Scientist: The target is bacterial excinuclease ABC subunit C, with this sequence: MPENPFKYVYILRSLEYPDRHYTGCTDDLEARLKKHNQGDVPHTVKFRPWQIQTAVSFRSEAKARAFEKYLKSGSGREFARRHF

The starting design is a 77-residue minibinder: DEEIDEFMKAKIKLFKRFGFDPKADDDEFEILMPLEDGKKRIIKIRKENGKAIAELFLIDKDKKTLIEEMEEELDIQ

Co-folded model of the target and the binder:
């Protein structure tokens, strides 16, 4: 059985600042969320604690990165606001 | 439920854009959306025989309930 073959694109939502979101990509969703909430990610430390709003798994790293790039664009943020 | 249908259709559009093109092998992806009280929603979308099949599950502790299922033909040309 291969080690986790999936790439996850995720959106975090701040529990204390509900309009604050963060989009990232990782091989290990649980570990990455823990890292954000432990204060080990400078970009997200100010708005802790975070929860996962949506996560999408891909078997293809190329597709995962394309989706991450889309979510960080203006149209991708609007899509996520409406549908996630 | 119309709101659930719109929700599912949006996710199928996402699969079509970022999942697989018509020339790709069958594959799948999952969308995980945690809810309050430890509950979560999972949408599993797979390509099968030229169609996108999407299943929406509610996970409540160890109970998994199929809430909605949709099938849509993939854009093949």
């Amino acid at each position: 059985m291969p080690e986790n073959p999936f790439k996850y694109v995720y959106i975090l939502r701040s529990l204390e600042y509900p309009d604050r979101h963060y989009t990232g990509c990782t091989d290990d969703l649980e570990a990455r969320l823990k890292k954000h909430n432990q204060g080990d990610v400078p970009h997200t430390v100010k708005f802790r604690p975070w929860q996962i709003q949506t996560a999408v798994s891909f078997r293809s790293e190329a597709k995962a990165r394309a989706f991450e790039k889309y979510l960080k664009s203006g149209s991708g943020r609007e899509f996520a606001r409406r549908h996630f | 439920d119309e709101e659930i249908d719109e929700f599912m259709k949006a996710k199928i559009k996402l699969f079509k854009r970022f999942g697989f093109d018509p020339k790709a092998d069958d594959d799948e992806f999952e969308i995980l959306m945690p809810l309050e009280d430890g509950k979560k929603r999972i949408i599993k979308i797979r390509k099968e025989n030229g169609k996108a099949i999407a299943e929406l599950f509610l996970i409540d502790k160890d109970k998994k309930t199929l809430i909605e299922e949709m099938e849509e033909e993939l854009d093949i040309q």

Where do they meet?

Colleague: The binder's first strand pairs with a target strand through backbone hydrogen bonds to A55 and S57. Its first helix lies against a largely aromatic patch that includes target F58, F67, Y70, F79, H83 and F84. These structures and all the binding effects, however plausible, are computed rather than measured.

Scientist: The first candidate combines A10V and E28Y. Binder A10, in the helix, touches target H83, while E28, in the strand, forms a salt bridge with target R59. Is this predicted to be a stronger binder than the starting design?

Colleague: Yes, stronger, and it becomes the running best. V10 reaches target F79 as well as H83, and Y28 trades the salt bridge for packing against target F6 and R59. Both probably bury more surface, though this comparison cannot divide the credit.

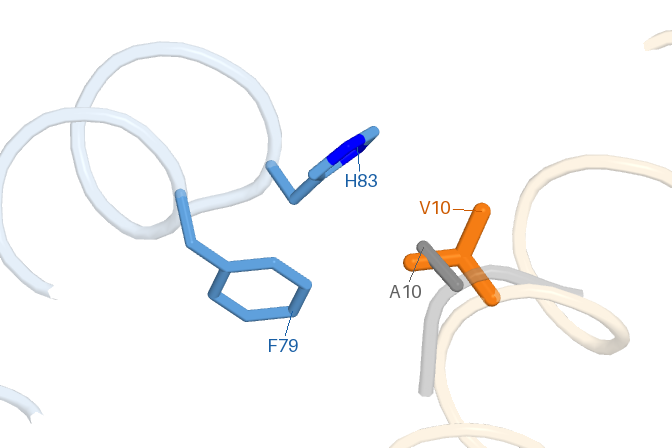
A10V beside target F79 and H83, with the old side chain gray, the new one orange and target residues blue. Only one of the repeated predictions is pictured each time, with dashes for its possible hydrogen bonds; the text goes by what most predictions agree on, which may be fewer bonds.

Scientist: Binder Y28 now rests against target F6 and R59. What's the predicted outcome of Y28Q?

Colleague: A reduction in binding, so tyrosine stays. Glutamine only grazes target F6, S57 and R59, and a new backbone hydrogen bond from binder F20 to target K63 doesn't compensate. The broad ring seems to cover this spot better than a slender polar chain.

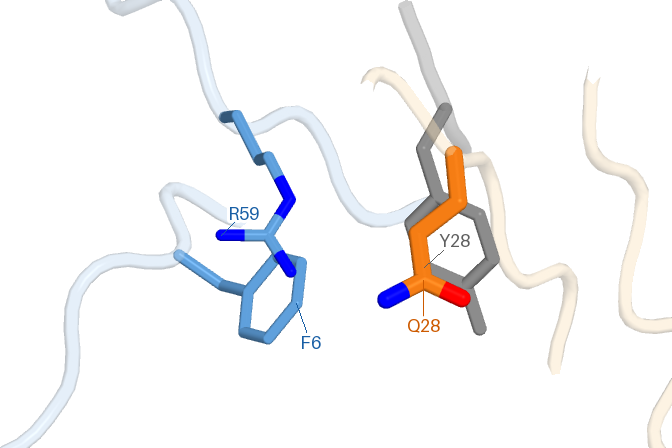
Y28Q with target F6 and R59.

Scientist: Binder G19, in the helix, only brushes target F58 and K63 in the running best. Compare G19A with that design: which is expected to bind more tightly?

Colleague: The G19A candidate, which is carried forward. Its backbone makes the hydrogen bond to target K63 that glycine makes in the starting design. Alanine favors a helix more than glycine does, so it may hold that backbone in position.

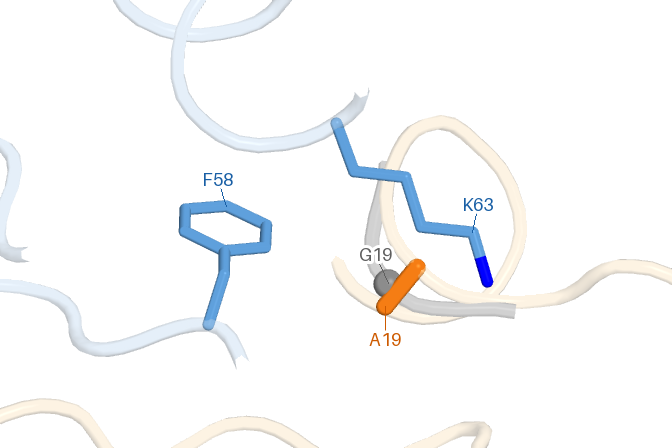
G19A with target F58 and K63.

Scientist: In the strand, binder E30 hydrogen-bonds to target S57 through its backbone. Does E30D bring about stronger predicted binding?

Colleague: No, modelled binding weakens, and glutamate stays. Aspartate keeps the same charge and the same bonds to S57, so the contacts don't explain the loss. Its lower preference for strands is one possibility.

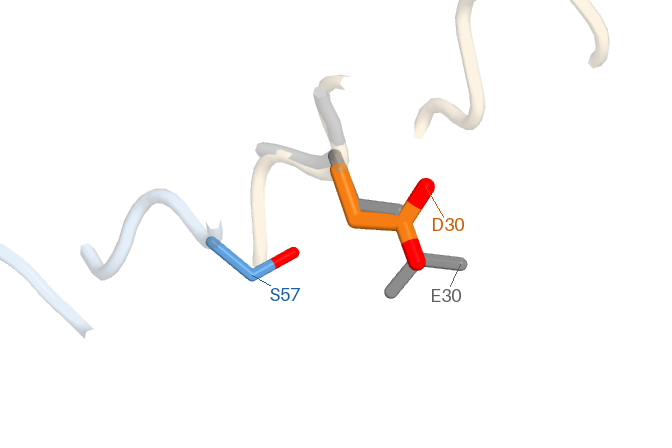
E30D with target S57.

Scientist: Binder L14 extends from the helix toward target F67, F79 and F84, touching each. Would L14S be expected to outcompete the running best?

Colleague: No, it is predicted to lose by a wide margin. Serine retains only F79. Binder F15 picks up target V56, F67 and F79, but binder V10, K11 and R17 lose their packing with target F79, F84 and Y70, respectively. A small polar residue probably can't fill this greasy hollow, leaving the helix to settle differently.

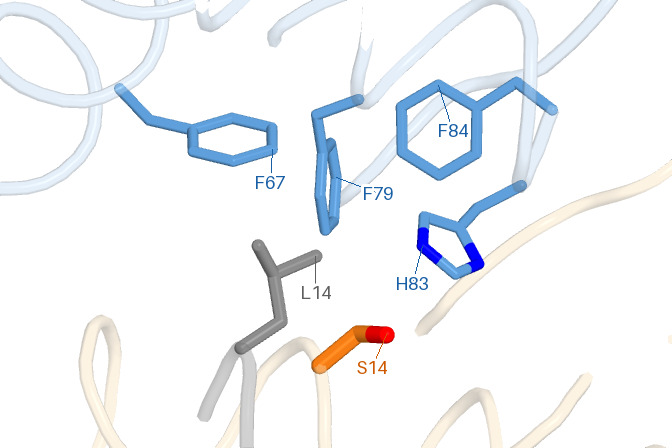
L14S with target F67, F79, H83 and F84.

Scientist: On the strand, binder F29 lies against target V56 and F58. Does F29W make the binder stick better in the predictions?

Colleague: No, it makes predicted binding much worse. Tryptophan touches the same residues, but binder V10 loses target F79 and binder L14 loses target F67. That suggests the larger ring crowds the interface and disturbs the helix.

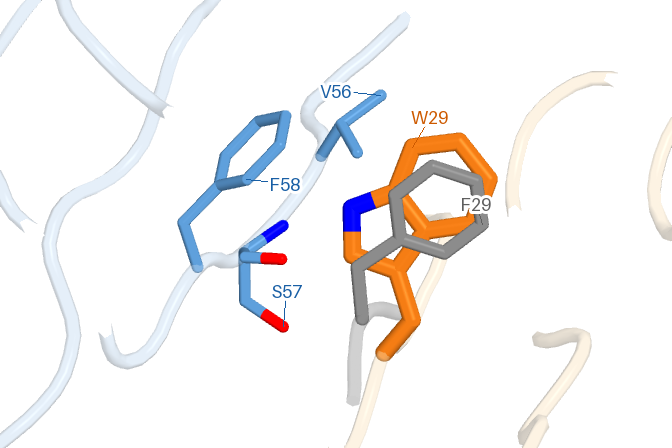
F29W with target V56, S57 and F58.

Scientist: Further along the strand, binder I31 contacts target V56. Is I31V modelled as a stronger binder than the running best?

Colleague: No, about equivalent, and isoleucine is retained. Valine still meets V56. Both are branched, hydrophobic and well suited to strands, so isoleucine's extra carbon apparently adds little.

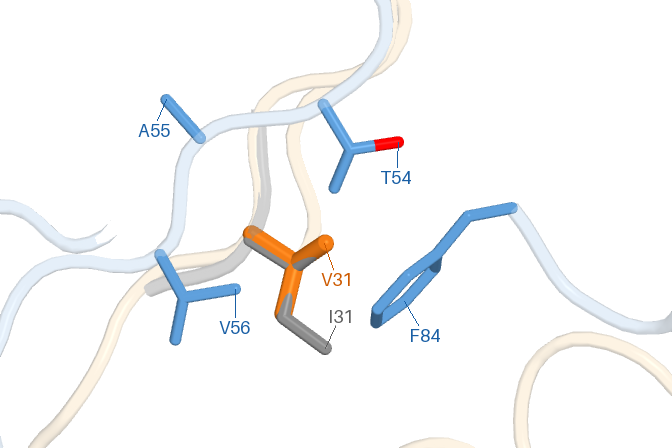
I31V with target T54, A55, V56 and F84.

Scientist: Binder D21, in a loop, has only glancing contact with target K63, while Y28 covers target F6 and R59. What's the computed outcome of D21W together with Y28N?

Colleague: A large reduction in predicted binding. The candidate can't be placed reliably on the target, so there are no new contacts to interpret. Losing the tyrosine ring may hurt, as it seems to with glutamine, but the bulky loop substitution could also be responsible.

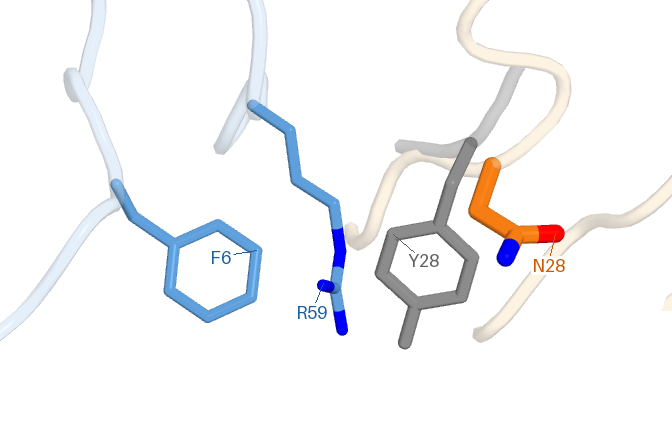
Y28N with target F6 and R59.

Scientist: Back to binder E30 and its backbone bonds with target S57. Between E30K and the running best, which is predicted to bind more tightly?

Colleague: The running best. Lysine preserves the backbone pairing with S57 but loses the additional hydrogen bond to it. A positive charge may also be unwelcome near target R59. Charge alone can't account for this position, though, since aspartate also falls short of glutamate.

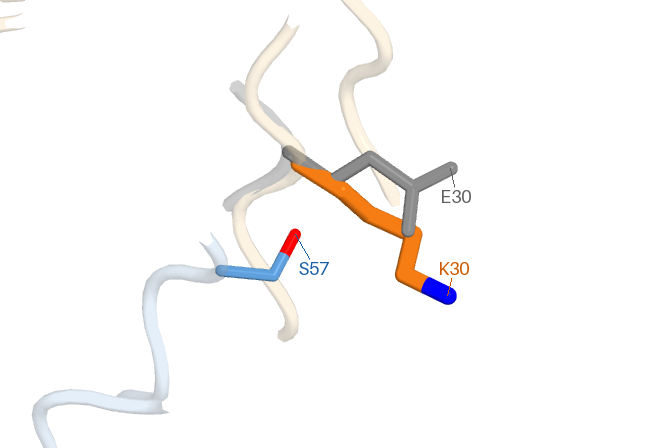
E30K with target S57.

Scientist: Binder F18, in the helix, sits against target A66, F67 and Y70, and binder F29 against target V56 and F58. Do F18L and F29Y together strengthen modelled binding?

Colleague: No, it weakens greatly, and neither is kept. L18 touches target F58 and F67 but misses A66 and Y70, Y29 shifts to target S57, and binder V10 loses target F79. Leucine may lack the reach, and tyrosine's hydroxyl may suit a hydrophobic spot poorly, but their effects can't be separated.

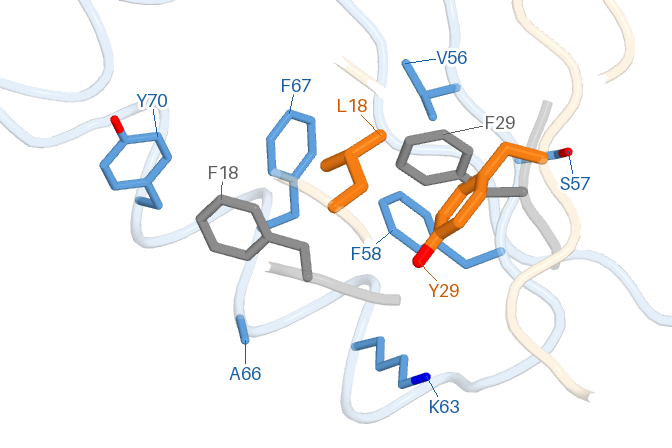
F18L and F29Y with target V56, S57, F58, K63, A66, F67 and Y70.

Scientist: Take binder L14 again, among target F67, F79 and F84. Would L14P outcompete the running best in the predictions?

Colleague: No, it would be expected to lose heavily. Like serine, proline keeps only F79, while binder F15 gains target V56 and F67. Binder V10, R17 and F29 lose target F79, Y70 and V56, respectively. Both replacements probably underfill the hollow, and proline may also distort the helix.

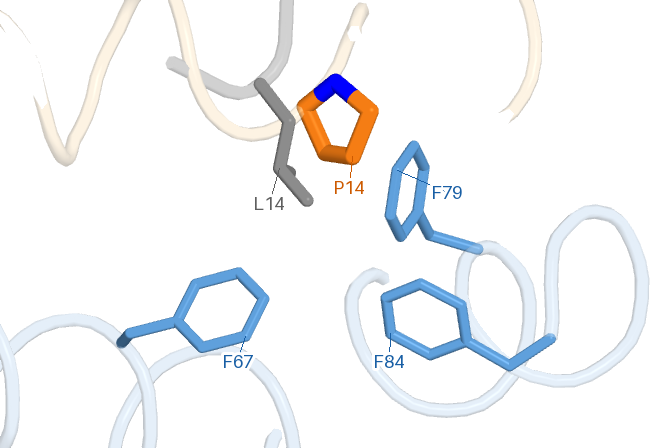
L14P with target F67, F79 and F84.

Scientist: Y28E puts the original glutamate in place of the binder ring that meets target F6 and R59. Is it predicted to help the binder stick?

Colleague: No, computed binding gets worse. Glutamate lies along R59 and restores the salt bridge, but leaves F6 behind. This isolates one of the first candidate's mutations and suggests that aromatic packing is worth more here than a charge pair, which must compete with water.

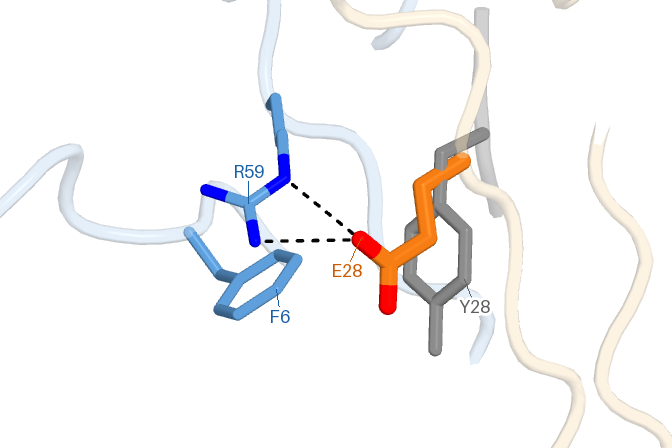
Y28E with target F6 and R59.

Scientist: At the far end of the strand's contact, binder P34 leans on target I52. Is P34S a stronger predicted binder than the running best?

Colleague: Yes, stronger, and it is carried forward. Serine hydrogen-bonds to the backbone of I52 and pairs backbone to backbone with target Q53. Binder I31 and M33 also gain contact with target F84. Proline lacks a backbone NH and restricts the chain's shape, so replacing it plausibly lets the strand pairing extend.

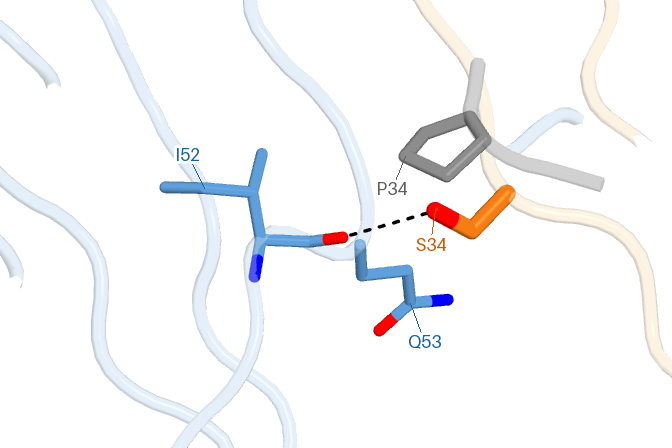
P34S with target I52 and Q53.

Scientist: In the helix, binder V10 touches target F79 and H83. What does V10P do to predicted binding?

Colleague: There is no meaningful shift, so valine stays. Proline keeps both partners, and binder F18 regains target A66. Its compact nonpolar ring seems able to stand in for valine in this design, despite proline's usual cost in a helix.

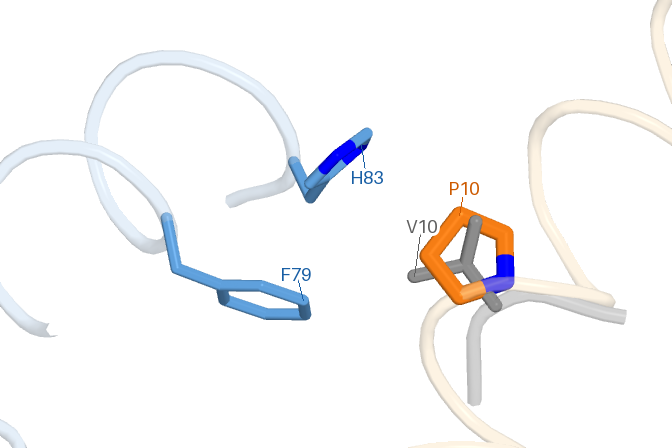
V10P with target F79 and H83.

Scientist: Binder F18 now nestles among target F58, F67 and Y70. Which is expected to bind more tightly, F18P or the running best?

Colleague: The running best, by far. Proline makes no lasting target contact. Binder A19 and D27 lose their hydrogen bond and salt bridge to target K63, and binder I31 loses target F84. Binder F20 moves onto target F58 and F67, and binder D26 onto K63, without making up the difference. Removing the aromatic ring and straining the helix probably both contribute.

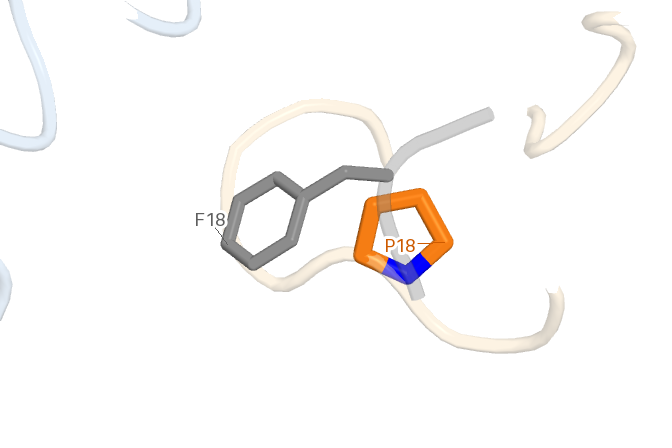
F18P, with the old binder laid onto the new pose and no target residue close enough to be drawn.

Scientist: Binder F29 still contacts target V56 and F58. Does F29M bring about stronger computed binding?

Colleague: Yes, stronger binding is predicted, and this becomes the running best. Methionine keeps both partners, although binder I31 loses target F84, so the contacts alone don't explain the gain. A flexible hydrophobic chain may fit more easily than a rigid ring, which would agree with the poor showing of tryptophan and of the candidate with tyrosine here.

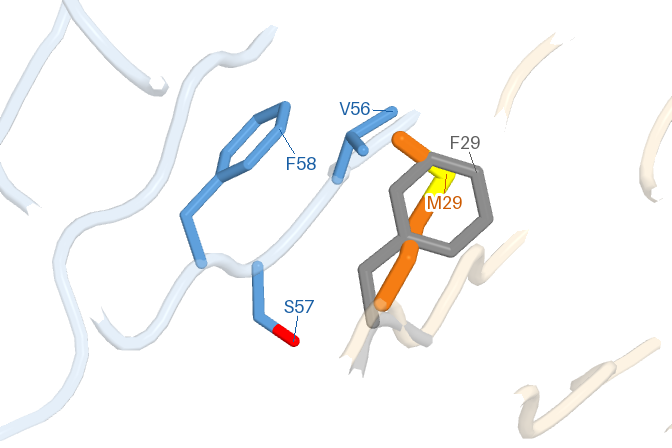
F29M with target V56, S57 and F58.

Scientist: The next candidate pairs V10P with K16V in the helix. Binder V10 touches target F79 and H83, while K16 has no persistent target contact. Would it be expected to outcompete the running best?

Colleague: No, it is predicted to fall far behind. Neither new residue holds a target contact. Binder K11 loses target F84, and L14 loses target F67 and F84, although binder F15 gains F84 and S34 settles against target Q53. V10P alone is neutral in the design with F29, so the cause could be K16V, the combination, or proline behaving differently alongside M29. Both new residues are poor helix formers, which may matter.

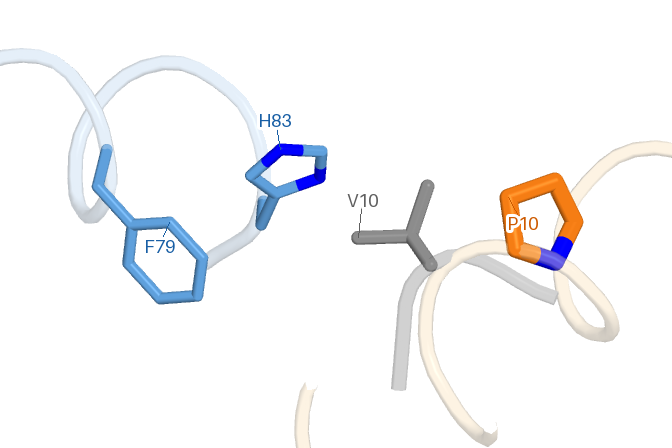
V10P with target F79 and H83.

Scientist: Binder D21 just skims target K63 from its loop. Does D21I make the binder stick better in the predictions?

Colleague: No, predicted binding is worse, and aspartate stays. Isoleucine does rest against K63, so added contact is no guarantee of improvement. Aspartate may better suit the loop's shape or the nearby positive charge. That would also fit the candidate containing D21W, though it carries another mutation.

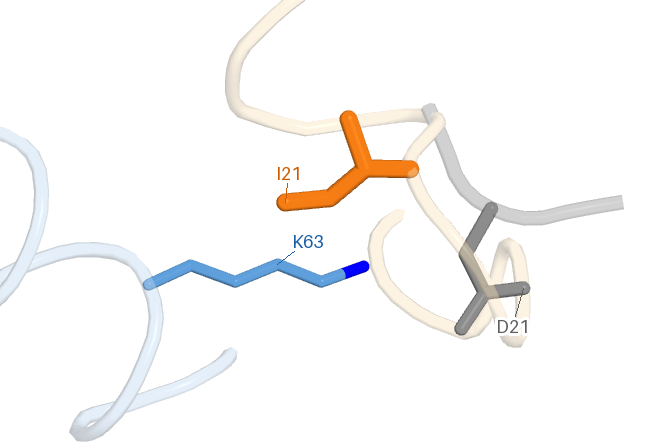
D21I with target K63.

Scientist: Consider binder F18, against target F58, F67 and Y70. Is F18W predicted to be a stronger binder than the running best?

Colleague: No, about equivalent, so phenylalanine remains. Tryptophan keeps those partners and adds target A66, while binder R17 loses target Y70. There seems to be room for a larger ring here, with the gain and loss perhaps cancelling.

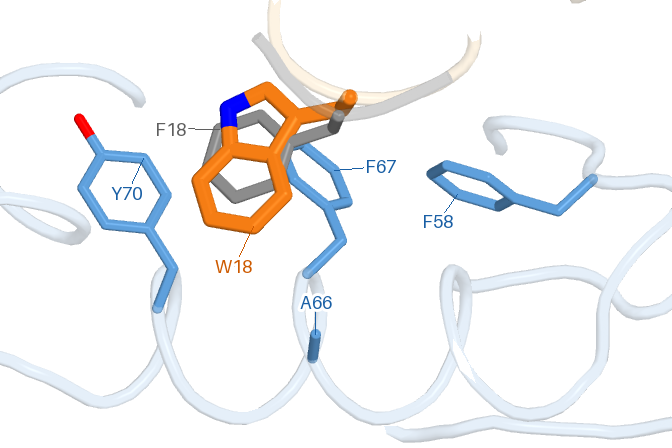
F18W with target F58, A66, F67 and Y70.

Scientist: Which design comes out best overall?

Colleague: The one carrying A10V, G19A, E28Y, F29M and P34S. It is predicted to bind far better than the start, with a confidently modelled interface. Its sequence is: DEEIDEFMKVKIKLFKRFAFDPKADDDYMEILMSLEDGKKRIIKIRKENGKAIAELFLIDKDKKTLIEEMEEELDIQ

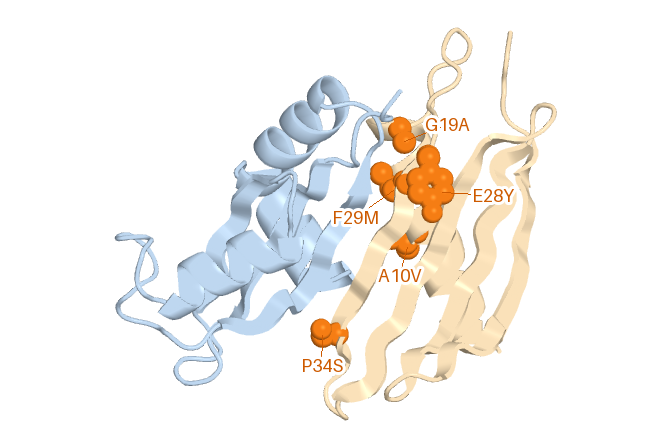
The whole final complex, with the target pale blue, the binder pale orange and side chains that differ from the start as orange spheres.

Scientist: So what does this target want from a binder?

Colleague: The predictions favor a helix with a hydrophobic face against the target's aromatic patch. Binder L14 appears central, meeting target F67, F79 and F84, along with phenylalanine or tryptophan at 18 against target F58, F67 and Y70. Alanine is preferred to glycine at 19, beside target K63. Valine at 10 fits against target F79 and H83, though its advantage over alanine is never isolated.

They also favor a strand paired with the target's from Q53 to S57. On the binder, that means tyrosine at 28 for target F6 and R59, flexible methionine at 29 for target V56 and F58, glutamate at 30, isoleucine or valine at 31, and serine at 34 to extend the hydrogen bonding.

The predictions argue against serine or proline at binder position 14, proline at 18 or 34, tryptophan at 29, glutamine or glutamate at 28, aspartate or lysine at 30, and isoleucine at 21. They also counsel care with combinations, since proline at 10 is tolerated as a single mutation yet belongs to a much poorer candidate when other residues change too.